Mutating a minibinder against a CarD family regulator

The target was a CarD family transcriptional regulator from Anaerovibrio, or possibly one domain of it. Its binding site combined a helical surface of aromatic, aliphatic and positively charged side chains with a largely hydrophobic patch of strands and loops.

Target sequence: MLQVGDQVVYPMHGAGEIAGIEECEIMGQVKQYFILQLPVGDIRIMIPTDNADGIGLRQISPPEMLDRVAEVLLDEPERPLGSWNKRFHSNLNRLKTGDILEVAAVIRNLILQDRRKRISGGEKRLLELARQIFVSELSFALKLPTEQAEGWMMEKLDSNHS

Starting minibinder, 68 residues: QDGFDKVFEELERLVKKIKKKSKNRHEIQREYQALLDEVVERYGKDFGFTREDLEDMLTLVIGENRIQ

Predicted starting complex, target first:
């Protein structure tokens, strides 16, 4: 059960903290909302408490998961799908899961692809979003500023790839 | 390529406009759906984008703008 003070991840938006719970009447119904504070963009988001699981809101990954994250970053990149449409759909759907391992895999694939041959503008947009989401969670999980969390990611990625 | 960039720029403009006007998540979602319908009609045939392509592009733009 999520509560005020919990550090959480909102898929497609990044990591943040539950700053409060407020009641709001919408369409004749009084409902409780989490007030989620995201450091990236300095944004406050209202999420119905009864739909938090439905949108994939979850707690920050535990330290044990970081070993698995590192393994994903070290793994060989997946071969890109043949068509732009299939690649875009696949990558975006993986980000939508909010699964840190899926996000790590997308980042690994796109960075390494970009190094071999410049990726498209759309893929660069997707990579930038994925990096923001991933690094925001790493920052909370590692208890590091975002710049140092990004350094952790790049260190793992570079340690086994040229 | 130019087609992708043009559609992304237009989506970004429209998402920011919706965010500025809208007060809650339900209203924003309804306006995003109407936006998608408009973009599919305007750009779908001319640039060879399917509705699914445009919906995914919209999702990405929404994520970039940190909108509810």
């Amino acid at each position: 059960m999520l509560q005020v003070g919990d550090q959480v991840v909102y898929p497609m938006h990044g990591a943040g903290e539950i700053a409060g719970i407020e009641e709001c009447e919408i369409m004749g119904q009084v409902k409780q909302y989490f007030i989620l504070q995201l450091p990236v963009g300095d944004i406050r988001i209202m999420i119905p408490t009864d739909n938090a699981d439905g949108i994939g809101l979850r707690q920050i990954s535990p330290p044990e998961m970081l070993d698995r994250v590192a393994e994903v970053l070290l793994d060989e990149p997946e071969r890109p799908l043949g068509s732009w449409n299939k690649r875009f759909h696949s990558n975006l759907n993986r980000l939508k899961t909010g699964d840190i391992l899926e996000v790590a895999a997308v980042i690994r694939n796109l960075i390494l692809q970009d190094r071999r041959k410049r990726i498209s503008g759309g893929e660069k947009r997707l990579l930038e979003l994925a990096r923001q989401i991933f690094v925001s969670e790493l920052s909370f999980a590692l208890k590091l500023p975002t710049e140092q969390a990004e350094g952790w990611m790049m260190e793992k990625l570079d340690s086994n790839h040229s | 390529q130019d087609g992708f960039d043009k559609v992304f720029e237009e989506l970004e403009r429209l998402v920011k406009k919706i965010k500025k006007k809208s007060k809650n998540r339900h209203e924003i979602q309804r306006e995003y759906q109407a936006l998608l319908d408009e973009v599919v009609e305007r750009y779908g045939k001319d640039f060879g984008f399917t509705r699914e392509d445009l919906e995914d592009m919209l999702t990405l733009v929404i994520g970039e703008n940190r909108i509810q």

The binder's first helix met target Trp84, Phe88 and Arg125, its second touched target Ile26, and its third lay along target Phe88, His89, Leu92 and Leu129. All structures and outcomes described here came from computer predictions, and none was measured at the bench.

The first design carried Met57Tyr, replacing a third-helix methionine that rested against target Phe88. Its predicted binding was weaker than that of the starting design. The variant could not be placed reliably on the target, so its contacts were unknown. The rigid, hydroxyl-bearing ring may have fitted poorly in these surroundings.

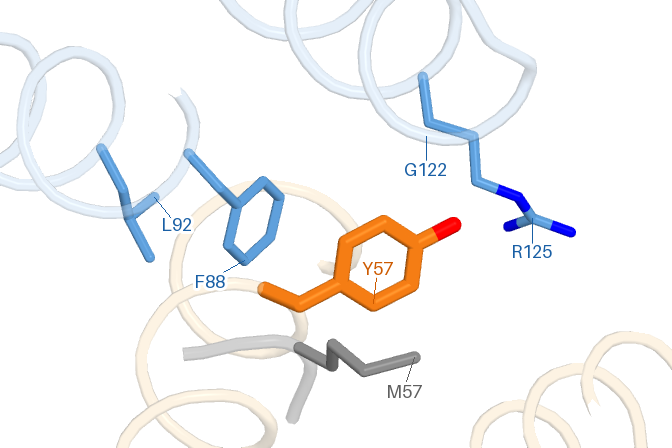
Met57Tyr is overlaid on the earlier pose near target Phe88, Leu92 and Arg125, with the old side chain gray, the new one orange and target residues blue. The close-ups each come from a single predicted structure, whose polar contacts are dashed; the description keeps to bonds found in a majority of the models.

Asp56Tyr changed the neighboring aspartate, which hydrogen-bonded to target His89, touched Leu92 and formed a salt bridge with Lys96. The prediction was that this mutation would compromise binding. No dependable arrangement of the complex emerged. A bulky, neutral tyrosine presumably could not reproduce the polar interactions of a short carboxylate.

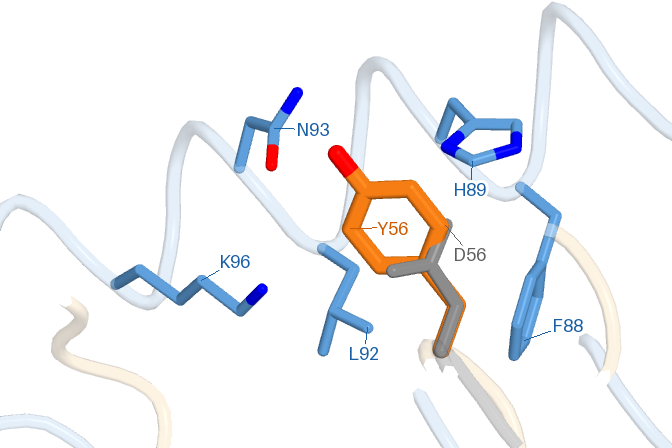
Asp56Tyr is overlaid on the earlier pose beside target His89, Leu92 and Lys96.

Arg66His+Gln68Trp altered the binder's C-terminal end, where Arg66 lay against target Ile43 and the loop residue Gln68 had no lasting target contact. This variant was expected to bind about as tightly as the starting design. His66 only grazed target His13, Trp68 found no steady partner, and the binder shifted, with its Glu64 losing both packing and a salt bridge to target Arg125. The contacts did not explain why these losses cost so little.

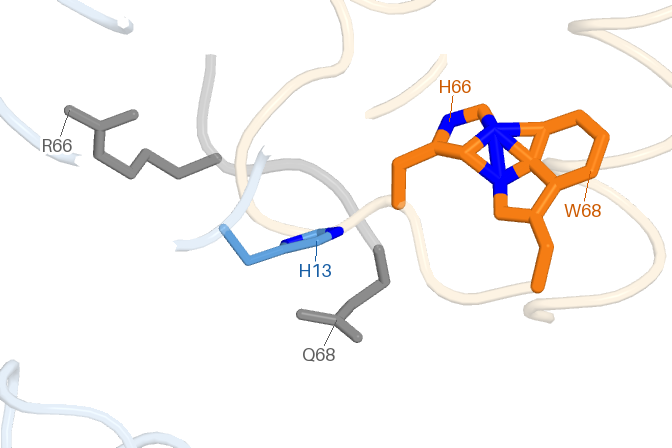
Arg66His+Gln68Trp is shown with target His13, the old binder overlaid on the new pose.

Gln68Trp was then made alone, replacing the same unengaged glutamine. The modelled grip on the target stayed about the same. Trp68 again made no steady contact, and the binder shifted: its His26 gained target Met27, while its Glu64 stopped packing against target Arg125. A large hydrophobic side chain seemed to offer little without a surface to settle on.

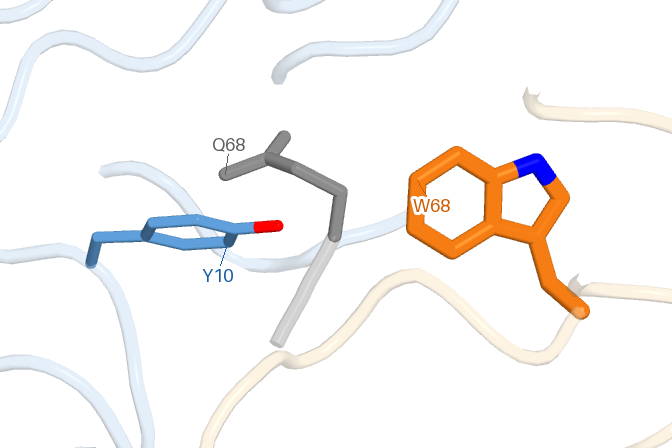
Gln68Trp is shown with target Tyr10, the old binder overlaid on the new pose.

Arg66Ser shortened the binder side chain that leaned on target Ile43 and removed its charge. The mutation was neutral for predicted binding. Serine only brushed target His13 and Ile43. As with histidine here, this suggested that the arginine contributed little to the starting interface.

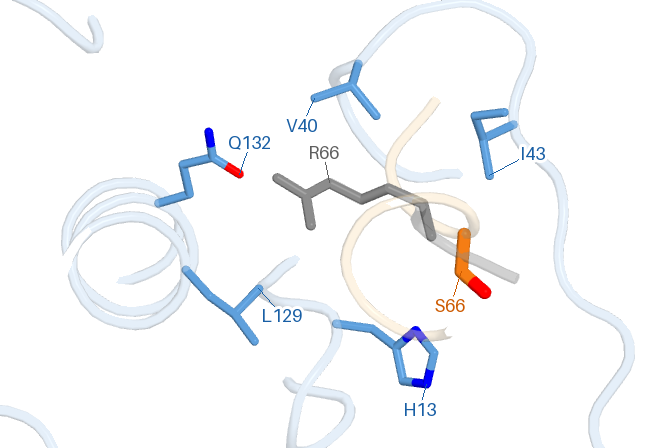
Arg66Ser is shown near target His13, Val40 and Ile43.

Asp53Tyr+Met57Ile changed two positions a turn apart on the third helix. Asp53 had lightly touched target His89, and Met57 had met target Phe88. Computed binding was weaker than that of the starting design, and no trustworthy pose was found. Either tyrosine's bulk or isoleucine's branching near the backbone could have been responsible.

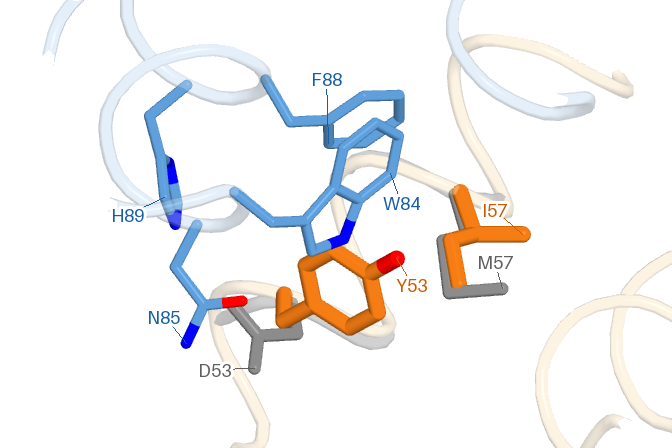
Asp53Tyr+Met57Ile is overlaid on the earlier pose near target Trp84, Asn85, Phe88 and His89.

Asp56Thr put a small, neutral residue in place of the aspartate that engaged target His89, Leu92 and Lys96. With this mutation, binding was predicted to suffer, and the binder's placement became uncertain. Since both a large and a small replacement had fared worse, aspartate's charge or hydrogen-bonding geometry probably mattered more than size alone.

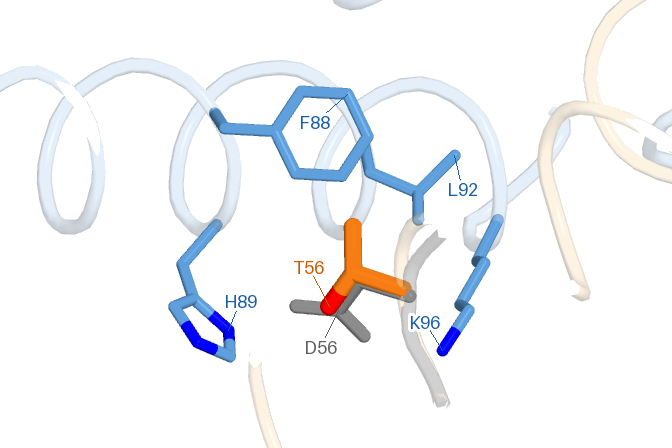
Asp56Thr is overlaid on the earlier pose beside target His89, Leu92 and Lys96.

Asp53Gln+Gln68Asn replaced the aspartate that skimmed target His89 and the terminal glutamine that lacked a partner. The variant was expected to bind less tightly than the starting design, which remained the best design so far. There was no reliable complex to inspect. Both variants that removed the charge at binder position 53 had lost ground, hinting that an acid suited it, but each carried a second mutation.

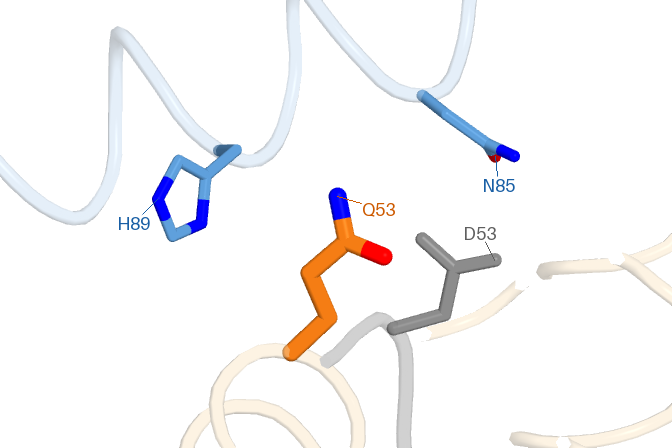
Asp53Gln is shown with target Asn85 and His89.

Phe4Arg exchanged a first-helix aromatic residue, which sat against target Trp84, for a long, positively charged one. The binder was predicted to grip the target far more tightly, and this became the best design so far. Arg4 still lay against Trp84. Binder Asp53 gained contact with target Asn85 and binder Ile67 with target Val40, while binder Asp56 lost its salt bridge to target Lys96 and binder Met57 eased away from target Phe88. Arginine can rest on a tryptophan ring in a cation–π interaction while staying partly hydrated, which may have helped seat the binder.

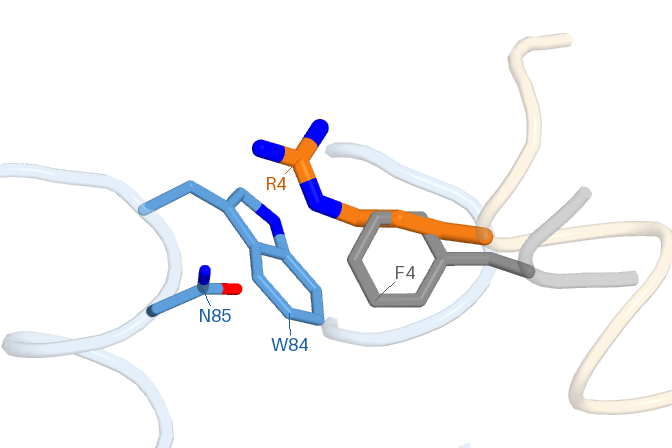
Phe4Arg is shown with target Trp84 and Asn85.

With Arg4 carried forward, the next design added Glu9Asp+Met57Phe. Binder Glu9 had no stable target contact, and Met57 now only grazed target Trp84 and Phe88. The pair was a large setback for predicted binding and gave no well-defined pose. Aspartate's lower preference for helices or phenylalanine's bulk might have been the cause.

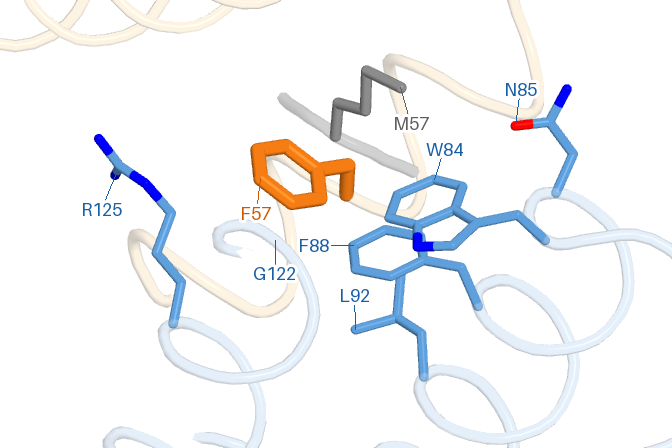
Met57Phe is overlaid on the earlier pose near target Trp84, Phe88 and Leu92.

Met57Phe was next added without Glu9Asp, again replacing the methionine loosely held by target Trp84 and Phe88. Modelled binding was far weaker than that of the best design so far, and the placement was again unreliable. Phenylalanine was thus enough to cause a large loss in this background, although no contacts were available to show why.

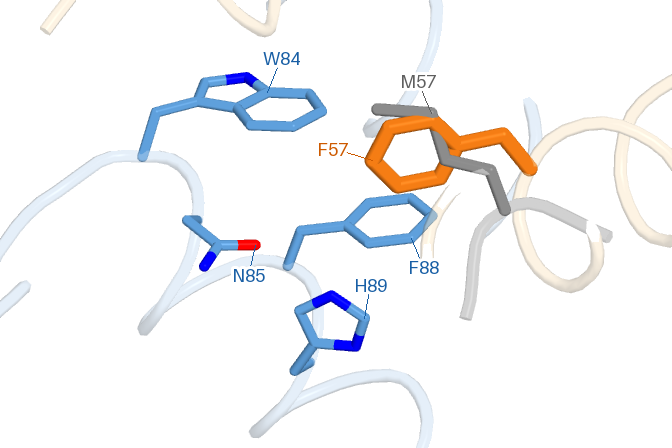
Met57Phe is shown with target Trp84, Asn85, Phe88 and His89.

Met57Phe+Gly63Ala combined the same replacement with one farther along the third helix, where glycine scarcely reached target Leu129. Together they were predicted to improve binding, and both joined Arg4 in the best design so far. Phe57 nestled against target Trp84 and Phe88, and Ala63 against Leu129. Only the alanine distinguished this design from the previous one, so it had changed how well phenylalanine was accommodated. Its methyl group may have filled a gap and steadied the helix, positioning the ring against its aromatic partners. Gly63Ala was not tested alone.

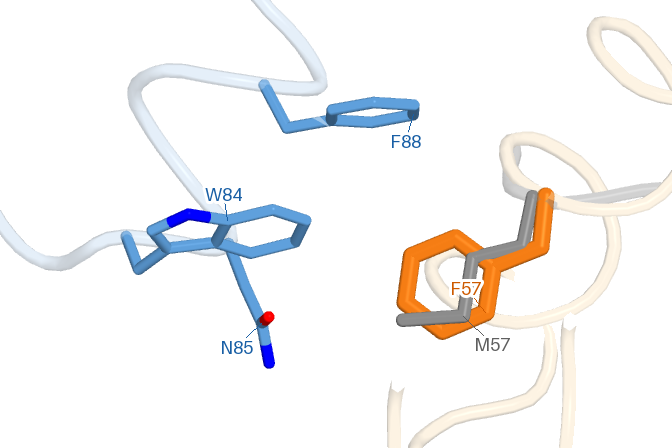
Met57Phe is shown with target Trp84, Asn85 and Phe88.

Ala34Lys+Asp53Glu changed a second-helix alanine with no regular target contact and the aspartate that now touched and hydrogen-bonded to target Asn85. The variant was expected to bind about as tightly as the best design so far and was not kept. Glu53 preserved both interactions, Lys34 found no partner, and binder His26 lost contact with target Met27. Either acid appeared able to serve Asn85.

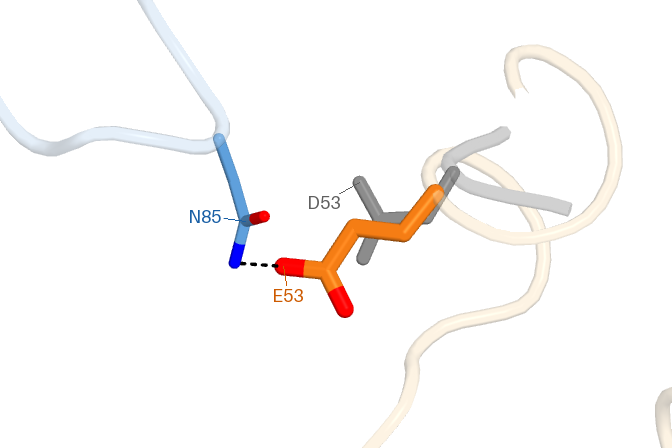
Asp53Glu is shown with target Asn85.

Arg4Leu+Leu60Tyr replaced the arginine on target Trp84 and a leucine surrounded by target Phe88, Arg125, Leu126 and Leu129. The computed grip was far looser than that of the best design so far, with no credible docked arrangement. Tyrosine may have crowded the leucine's pocket, or losing arginine may have undone its earlier benefit. The two effects could not be separated.

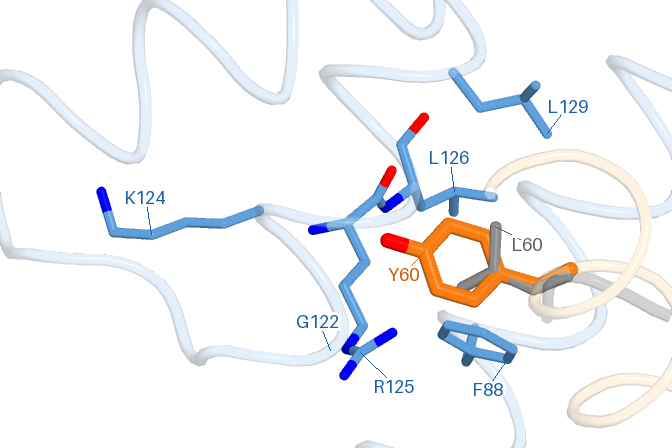
Leu60Tyr is overlaid on the earlier pose among target Phe88, Arg125, Leu126 and Leu129.

Phe8Gln+His26Ile changed a first-helix ring that contacted target Phe88, Gly122 and Arg125, and a second-helix histidine that met target Ile26 and Met27. The pair brought a large loss in predicted binding. Gln8 only brushed Phe88 and Arg125, while the new isoleucine retained target Ile26 but not Met27. Binder Glu52 gained a hydrogen bond to target His89. Losing the ring's broad packing was a plausible cause, though His26Ile may have contributed.

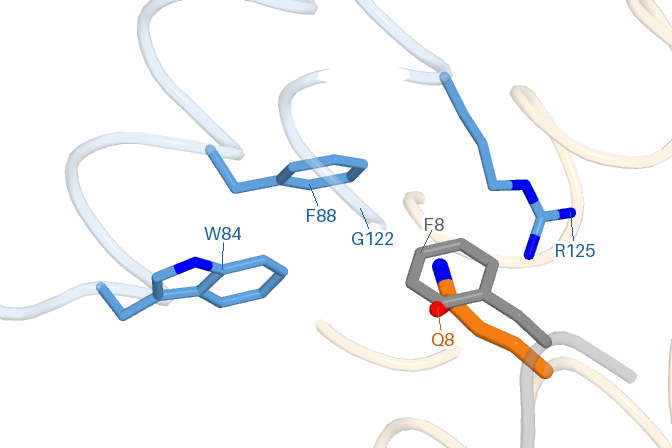
Phe8Gln is shown with target Trp84, Phe88, Gly122 and Arg125.

Phe57Leu+Ala63Met replaced the ring against target Trp84 and Phe88 and the alanine against target Leu129. Predicted binding was on par with that of the best design so far, which was retained. Leu57 kept both aromatic partners, and Met63 reached target Met12 and His13 as well as Leu129. Binder Phe8 gained target Trp84, and the backbones of binder Phe47 and Gly48 hydrogen-bonded to target Asn85, but binder Arg66 lost its hydrogen bond to the backbone of target Met12. The gains and losses may have offset each other.

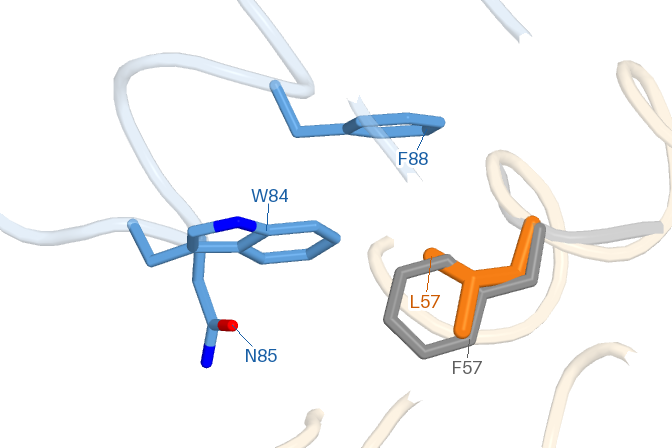
Phe57Leu is shown with target Trp84, Asn85 and Phe88.

The best design overall was Phe4Arg+Met57Phe+Gly63Ala, which had a confidently modelled interface and was predicted to bind far better than the start.

Final sequence: QDGRDKVFEELERLVKKIKKKSKNRHEIQREYQALLDEVVERYGKDFGFTREDLEDFLTLVIAENRIQ

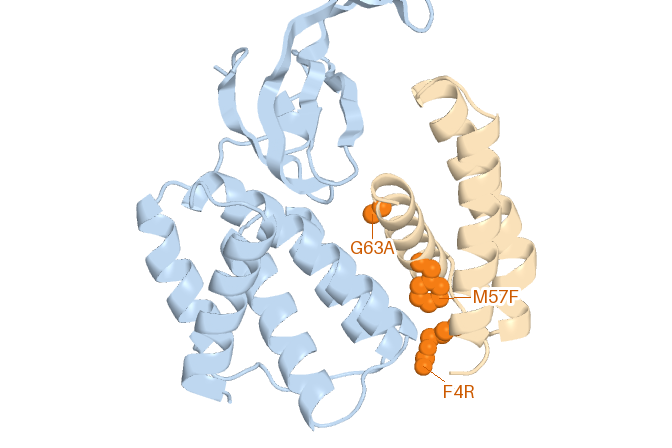
The final complex is shown with the target pale blue, the binder pale orange and the side chains of Phe4Arg+Met57Phe+Gly63Ala as orange spheres.

For this target, the predictions favored a hydrophobic center, with binder Phe8 and Leu60 against target Phe88 and Arg125, and arginine over phenylalanine at binder position 4, beside target Trp84. Binder positions 57 and 63 were best treated as a pair: phenylalanine with alanine, or leucine with methionine, covered target Trp84, Phe88 and Leu129 comparably. Around this center, the favored designs kept acids, with binder Asp56 at target His89, aspartate or glutamate at position 53 by target Asn85, and the unvaried Glu12 and Glu64 forming salt bridges with target Arg125.

The predictions disfavored tyrosine or threonine at binder position 56, and an aromatic residue at 57 while glycine remained at 63. Glutamine at 8, tyrosine at 60 and neutral residues at 53 also looked unfavorable, though only paired mutations supplied that evidence. The changes tried at binder positions 66 and 68 made little difference to predicted binding.